# Tuning a nanobody against an NlpC/P60 domain protein

The target is an NlpC/P60 domain-containing protein from Propionibacteriaceae.

Target sequence: MAENIAPGQLPAASVEEAMAKAASMTGNWGYQNMCLSLVATFYGYTSAGEVGAQQAAATISAAGQMHTDLTNIPVGALIWYDGTPVGNPYGHVAMYAGDGMVFSNGAPTGVGLIPLHEPADGWGEPIIGWSSVWLPTATK

Starting nanobody, numbered sequentially along the chain: QVQLQESGGGLVQAGGSLRLSCAASGSVSSSDMMGWYRQAPGKQREFVAISFGKRRVYAGSVKGRFTISRDNAKNTVYLQMNSLEPEDTAVYYCNVQGRRGDYWGQGTQVTVSA

Backbone model:
Amino acid sequence: MAENIAPGQLPAASVEEAMAKAASMTGNWGYQNMCLSLVATFYGYTSAGEVGAQQAAATISAAGQMHTDLTNIPVGALIWYDGTPVGNPYGHVAMYAGDGMVFSNGAPTGVGLIPLHEPADGWGEPIIGWSSVWLPTATK
Amino acid sequence: QVQLQESGGGLVQAGGSLRLSCAASGSVSSSDMMGWYRQAPGKQREFVAISFGKRRVYAGSVKGRFTISRDNAKNTVYLQMNSLEPEDTAVYYCNVQGRRGDYWGQGTQVTVSA
């Protein structure tokens, strides 16, 4: 299976398809502690690799592709969260659904909709920023 | 706790229309997801449509034919189903994804005859 590693490559699925996939997965408990794998699944990839969201976010930041202005986040963007303040070396990532909400694991329903700021406000994992869909460790 | 009461299912000829309703008892925030899923005999339950905030998301197979709408004052979600096809035959379930878990209705049968 081809993988989307490079910046600027189109994802395997459109934003509309990813939103529908996320909706279909709401209530799924199989992705606890697998947030990067979850967002990869939304976009049609079969694996997110072996690194966590914290390391992926660092790669995206080093490439200059992390955006910190939260005022006009595109639907489908990946939202990255810093696990360091709470001793979580894997961090967190979710998909922006619009209207201040993200699709994420760690919701009361397993996979589900939570407020954009909930990982920061409720879990102690501040927002790093957002990026376009770029999964630097997605499997080939 | 949230309890869901579905209505509006029935038998309809291909090309016809039905409107499903699902009334929720209890408090449901406009940011909570309300939506519709369906299950045909011998198949897994599949996503149909959801609503949260101002967003509406549809399965590809129903987009353009089905419309989800929501009346927050009545805690009710609707599914308008137009241009029905035999493959739309299924039990349709209302779902609310709340802060403490999910809630499902009992289902309402929709049967589309050729």

All structures and binding effects described here are computed predictions, not measurements.

## 1. F52R/Q97R

The nanobody's F52, in CDR2, lies against target strand residues A97, M101 and L113, while its Q97, in CDR3, meets target loop residues T26 and T109. Can arginine serve in both places?

The pair is predicted to be harmful, and the model finds no reliable docking arrangement. A charge on F52's nonpolar patch is a plausible cause, though Q97R may contribute. The starting design remains the parent, the design to beat.

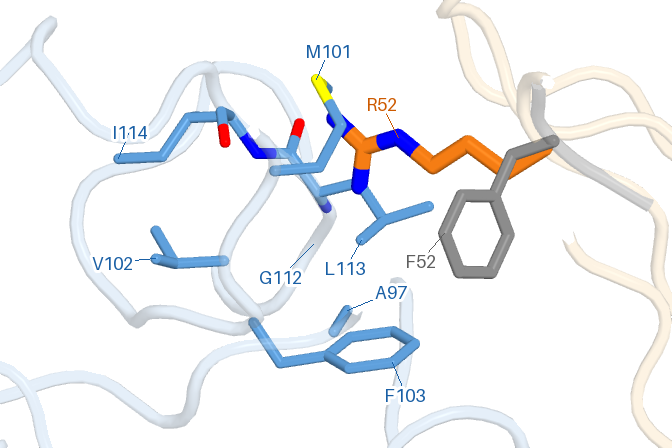
F52R laid onto the parent's pose near target A97, M101 and L113, with the old side chain gray, the new one orange and target residues blue. Dashes in these pictures mark polar contacts in a single prediction; the text follows the consensus of the predictions, so the two can differ.

## 2. R55K/G101L

R55 in CDR2 forms a salt bridge with target D99, and the nanobody's G101 in CDR3 grazes target P108 and T109. What happens with lysine at the first site and leucine at the second?

This candidate is a poorer predicted binder, with an uncertain placement. Lysine keeps the charge but loses arginine's forked hydrogen-bonding group, and leucine may crowd CDR3. Either could matter.

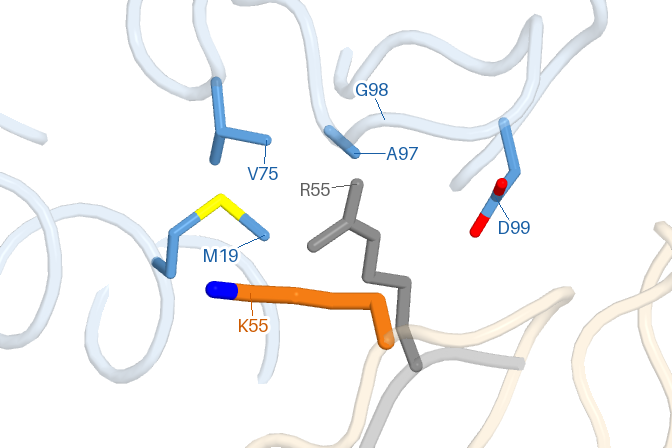
R55K near target A97, G98 and D99.

## 3. F52W/G101T

Would a larger ring suit the target's A97, M101 and L113, where F52 rests, if threonine also replaces the nanobody glycine that skims target P108 and T109?

The model expects a weaker binder and cannot settle on a complex. Tryptophan may be too large for the site, or CDR3 may need its flexible glycine.

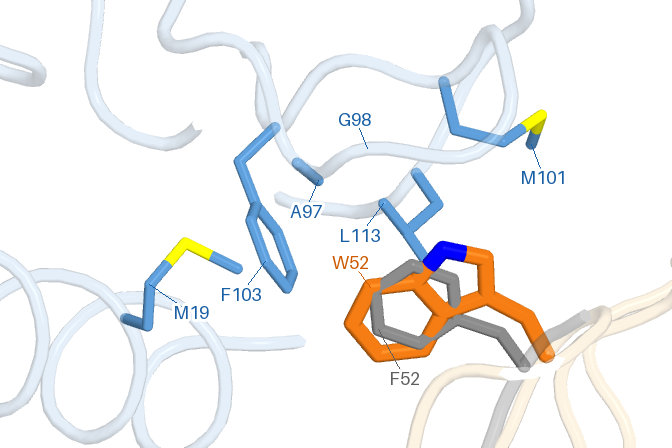
F52W beside target A97, M101, F103 and L113.

## 4. F52W/R55K

Here both mutations fall in CDR2, replacing the ring that covers target A97, M101 and L113 and the arginine paired with target D99. How do they fare together?

Binding is predicted to be weaker, again without a dependable pose. CDR3 is unchanged, so at least one of these conservative-looking swaps appears unfavorable.

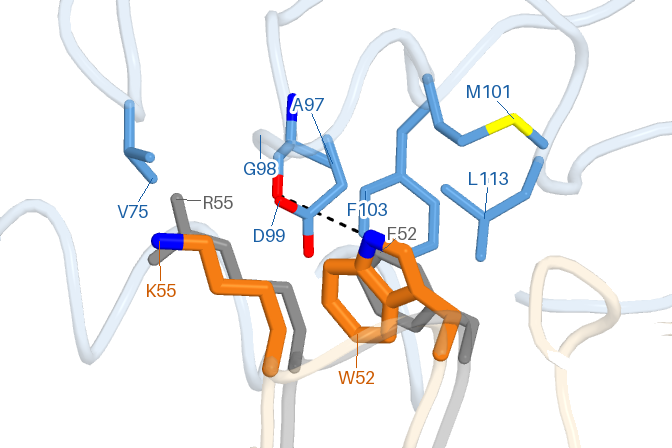
F52W/R55K with target A97, D99, M101 and L113.

## 5. R55Q/V57Y

Glutamine gives up R55's salt bridge to target D99. Tyrosine enlarges V57, a CDR2 residue resting on M19 and A20 of a target helix. Is the trade worthwhile?

The candidate is predicted to bind far more tightly and becomes the parent. Q55 lies against target G98 and D99 and hydrogen-bonds to D99. Y57 stays on target M19 and hydrogen-bonds to the backbone of target A97. A neutral polar group may fit this exposed loop better than arginine, but this candidate cannot divide the credit between its mutations.

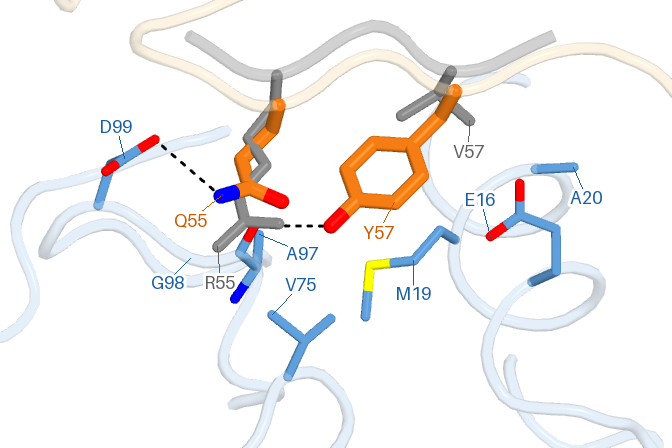
R55Q/V57Y with target M19, A20, A97, G98 and D99.

## 6. K54R/Q55T

K54 in CDR2 touches target D99 and hydrogen-bonds to it through its own backbone. Q55 contacts target G98 and also bonds to D99. Can arginine and threonine take over?

By the model, this design is much less likely to bind, and its position is unresolved. Arginine retains the backbone group K54 uses, so threonine's shorter reach is a reasonable suspect, though neither is tested alone.

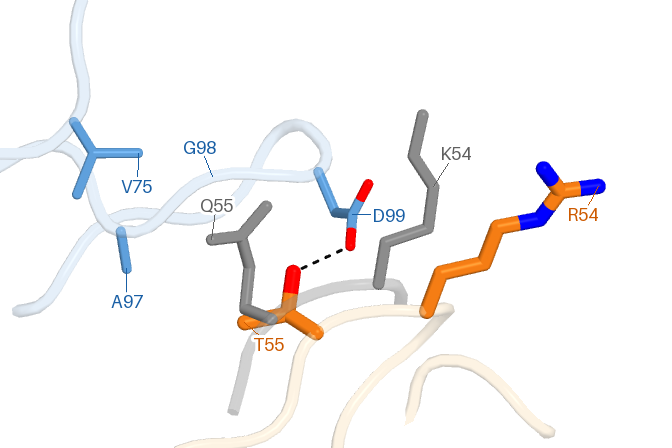
K54R/Q55T near target A97, G98 and D99.

## 7. G53P/G98A

The nanobody's G53 in CDR2 brushes target D99, and its G98 in CDR3 brushes target P108. Does stiffening these loops with proline and alanine pay?

The change is predicted to be very harmful, leaving no trustworthy pose. Glycine allows backbone angles that other residues, especially proline, resist, so one or both loops may lose the shape they need.

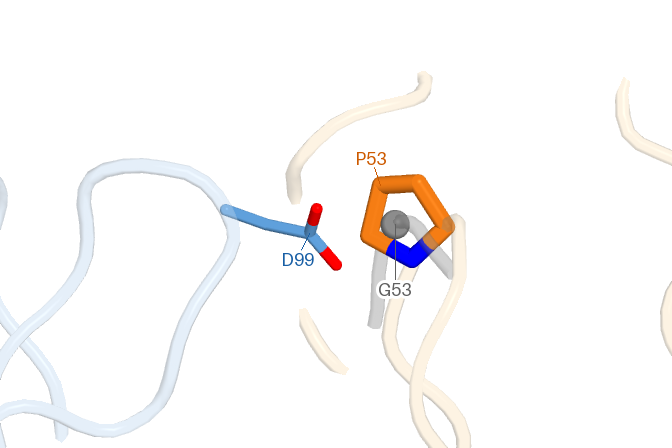
G53P next to target D99.

## 8. F52Y

Tyrosine adds only a hydroxyl to the ring that sits on target A97, M101 and L113. How much can that matter?

The result is a far poorer predicted binder that the model cannot place with confidence. This mutation stands alone, so the effect belongs to position 52. The hydroxyl probably lacks room or a hydrogen-bond partner in this nonpolar site.

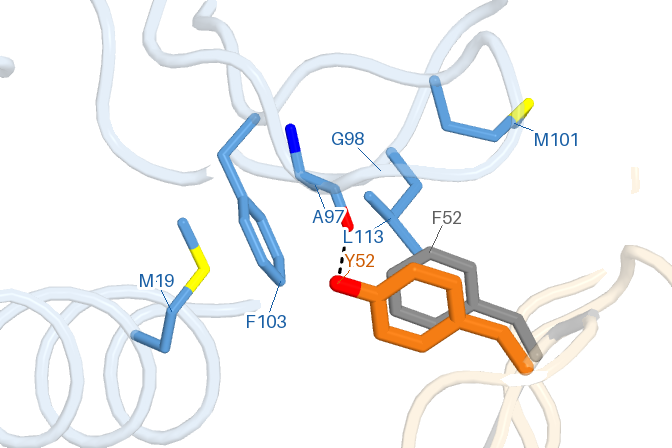
F52Y among target A97, M101, F103 and L113.

## 9. Q55N/Y57W

Q55 touches target G98 and bonds to D99, while Y57 touches target M19 and bonds to the A97 backbone. What about a shorter amide and a broader ring?

The candidate is expected to be a much weaker binder. N55 still hydrogen-bonds to target D99 but loses the close packing around it. W57 contacts target E16, M19 and V75, without the backbone bond. The added surface seemingly fails to make up for a poorer fit along target residues 97 to 99.

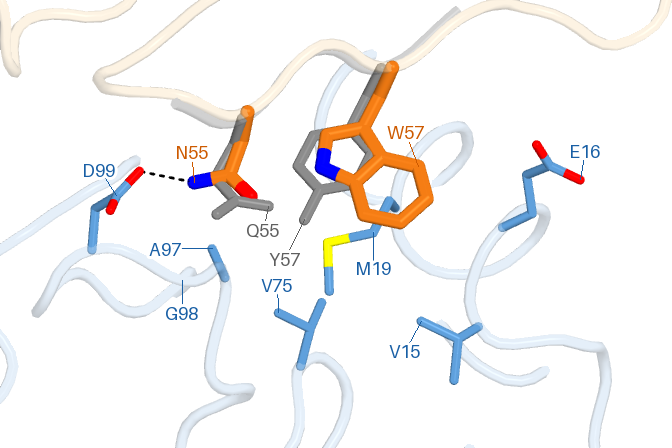
Q55N/Y57W with target E16, M19, V75 and D99.

## 10. R99L

The nanobody's R99, in CDR3, leans on target P115. Would leucine do better there?

This mutation is predicted to be helpful, and the parent now carries it. L99 keeps the contact with target P115 and adds P108 and I114. Those side chains are nonpolar, so a compact hydrophobic residue probably suits them better than a long, charged one.

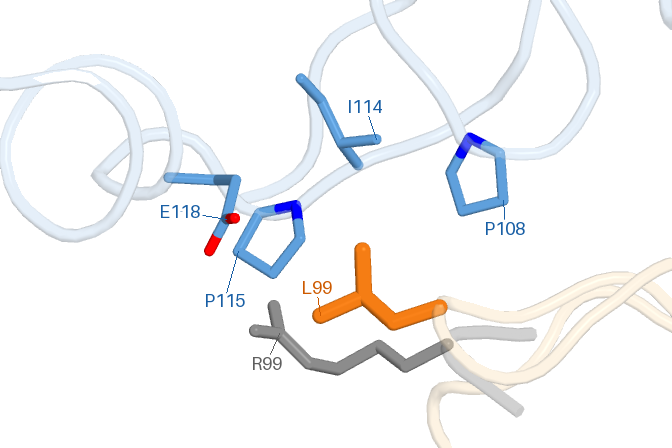
R99L with target P108, I114, P115 and E118.

## 11. F52Y/L99F

Phenylalanine replaces L99 against target P108, I114 and P115, while tyrosine replaces F52 against target A97, M101 and L113. Does this aromatic pairing work?

The design is predicted to bind far more weakly, and no convincing complex emerges. F52Y alone had a similar effect, so little can be concluded about F99.

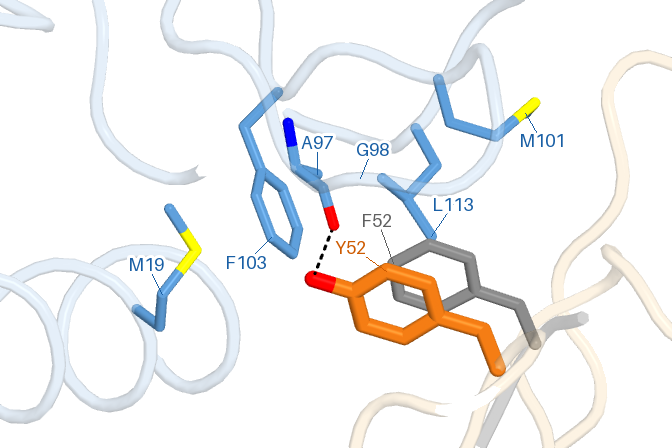
F52Y close to target A97, M101 and L113.

## 12. S31T/F52Y

S31 in CDR1 only just reaches target M101, which F52 contacts along with A97 and L113. What if threonine at 31 accompanies tyrosine at 52?

The model rates this candidate much less likely to bind and leaves its orientation in doubt. The tyrosine hydroxyl is again the likely problem, masking whatever threonine does.

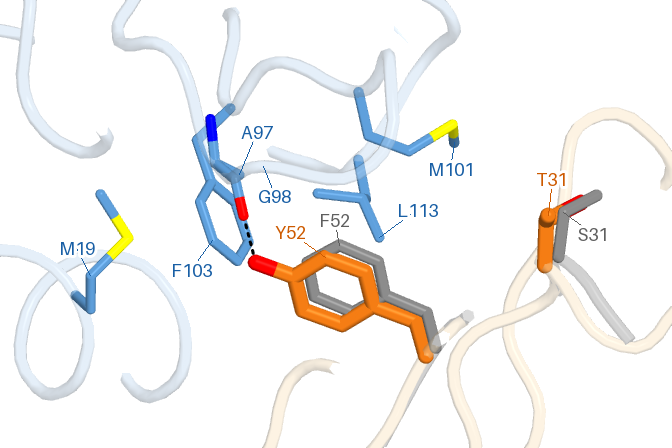
S31T/F52Y around target A97, M101 and L113.

## 13. S31F/Y57S

One mutation puts a ring where S31 grazes target M101. The other removes the ring of Y57, which meets target M19 and the A97 backbone. Can bulk be moved this way?

The exchange is predicted to be strongly harmful, with no stable placement. Serine offers target M19 little nonpolar surface, and phenylalanine may crowd target M101, but the effects cannot be separated.

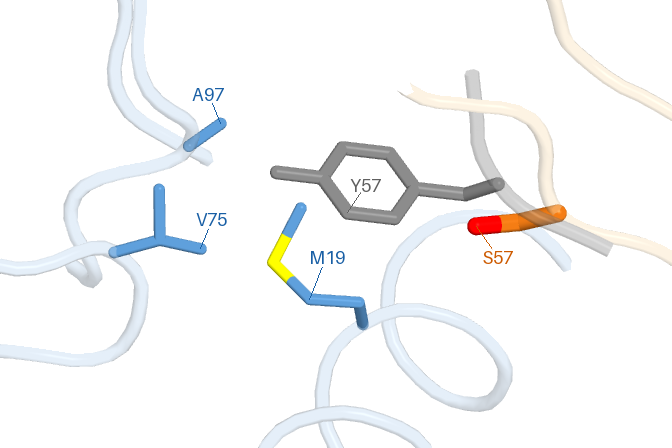
Y57S near target M19, V75 and A97.

## 14. S29L/S31T

In CDR1, S29 has no consistent contact with the target, and S31 lightly touches target M101. What do leucine and threonine bring?

This candidate is a better predicted binder, and both mutations pass into the parent. T31 now sits against target M101, plausibly through its extra methyl group. L29 still makes no lasting contact. It might influence the loop's shape, so the gain belongs to the pair.

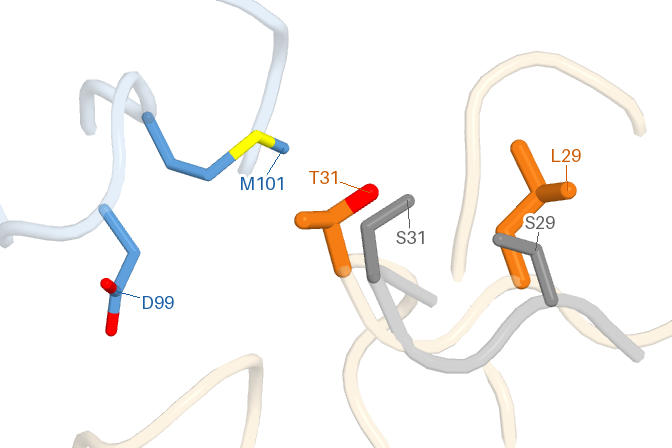
S29L/S31T with target D99 and M101.

## 15. Y58P

Y58, at the end of CDR2, makes only glancing contact with target A20. Is it free to become proline?

The mutant is expected to be a far weaker binder. P58 has no persistent target contact, but losing so light a touch hardly explains the drop. Proline lacks a backbone NH and may distort the strand supporting the nanobody's Q55 and Y57.

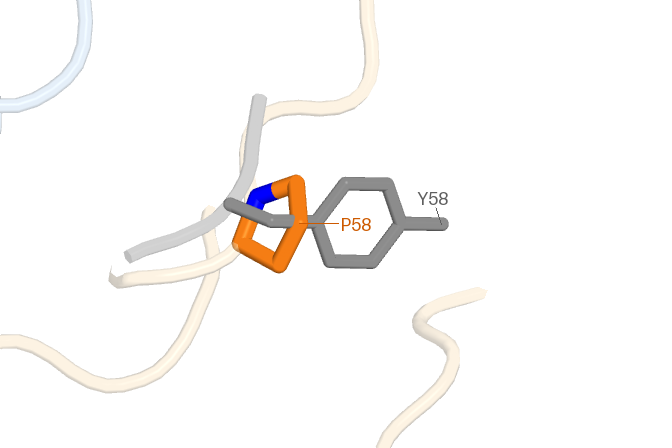
Y58P, with no target residue close enough to be drawn.

## 16. G53S/Y57W

G53 skims target D99, and Y57 spans target M19 and the A97 backbone. How does tryptophan fare at 57 with serine at 53?

The candidate is predicted to bind more weakly. S53 presses against target D99, and W57 again contacts target E16, M19 and V75 without the backbone bond. In CDR3, Q97 gains target G112, while L99 loses a contact it has in the parent with target E118. These distant changes hint at a shifted fit, which either mutation could cause.

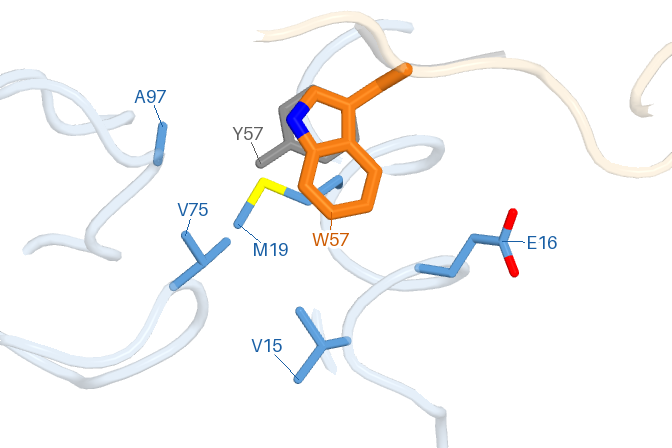
Y57W beside target E16, M19, V75 and A97.

## 17. Y57V

Restoring valine removes the tyrosine that touches target M19 and hydrogen-bonds to the A97 backbone. What is that bond worth?

The reversion is predicted to be harmless, scoring about level with the parent, which keeps Y57. V57 rests on target M19 and A20. The nanobody's F52 gains target F103, while its Q97 loses a hydrogen bond to the target L113 backbone. Tyrosine's bond thus looks dispensable. This suggests R55Q supplied much of the gain in candidate 5, although the background has since changed.

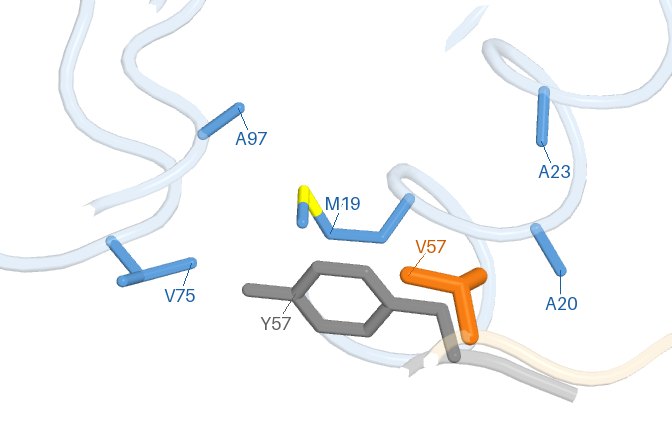
Y57V with target M19, A20 and A97.

## 18. M33E/Y57L

M33 in CDR1 lies against target L113, and Y57 meets target M19 and the A97 backbone. Can glutamate and leucine fill these roles?

This design is a much poorer predicted binder. E33 scarcely reaches target L113, L57 contacts target M19 and F103, and the nanobody's K54 gains packing against target D99. Since valine is tolerated at 57, the likelier cause is a charge replacing methionine's nonpolar contact, though leucine is not tested alone.

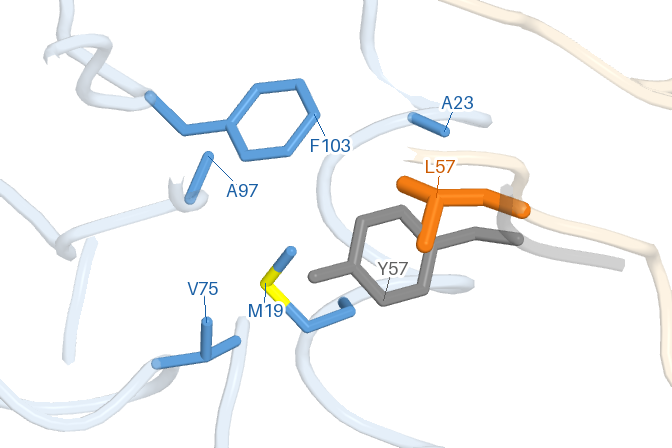
Y57L near target M19, A23 and F103.

## What this target wants

The best design is candidate 14, carrying S29L/S31T/R55Q/V57Y/R99L. It is predicted to bind far more tightly than the start, with moderate confidence in the modelled interface.

Final sequence: QVQLQESGGGLVQAGGSLRLSCAASGSVLSTDMMGWYRQAPGKQREFVAISFGKQRYYAGSVKGRFTISRDNAKNTVYLQMNSLEPEDTAVYYCNVQGLRGDYWGQGTQVTVSA

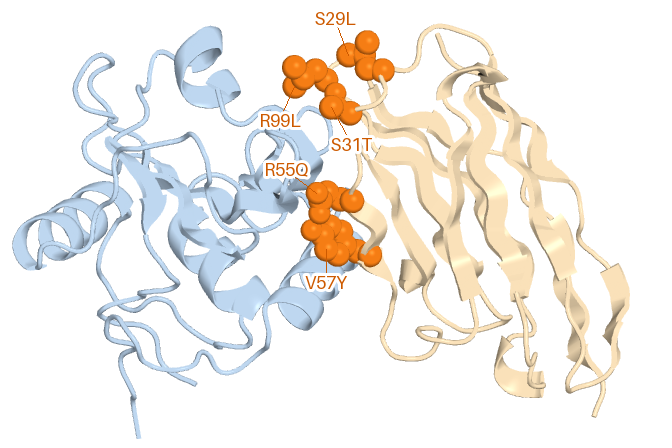
The final complex, with the target pale blue, the nanobody pale orange and side chains that differ from the start as orange spheres.

The predictions favor nonpolar cover for the target's strands: phenylalanine at nanobody position 52 against A97, M101 and L113, methionine at 33 against L113, and threonine at 31 against M101, a residue introduced together with L29. They also favor leucine at 99 against target P108, I114 and P115.

At target D99, the preferred arrangement is a neutral glutamine at 55 plus the backbone hydrogen bond from K54. Position 57 can meet target M19 with either tyrosine or valine.

The framework contributes contacts that no candidate tests. Its Y37 bonds to the target A23 backbone, F47 covers target A20, A23 and S24, and K63 forms a salt bridge with target E16. Nearby, the nanobody's I50 touches target A23, and in CDR3 its Q97 and D102 meet target T109.

The clearest predicted liabilities are tyrosine at 52 and proline at 58. With less certainty, because these changes came in pairs, the predictions also discourage charge at 33 or 52, tryptophan at 52 or 57, shorter side chains at 55, and replacing the nanobody's glycines at 53, 98 and 101.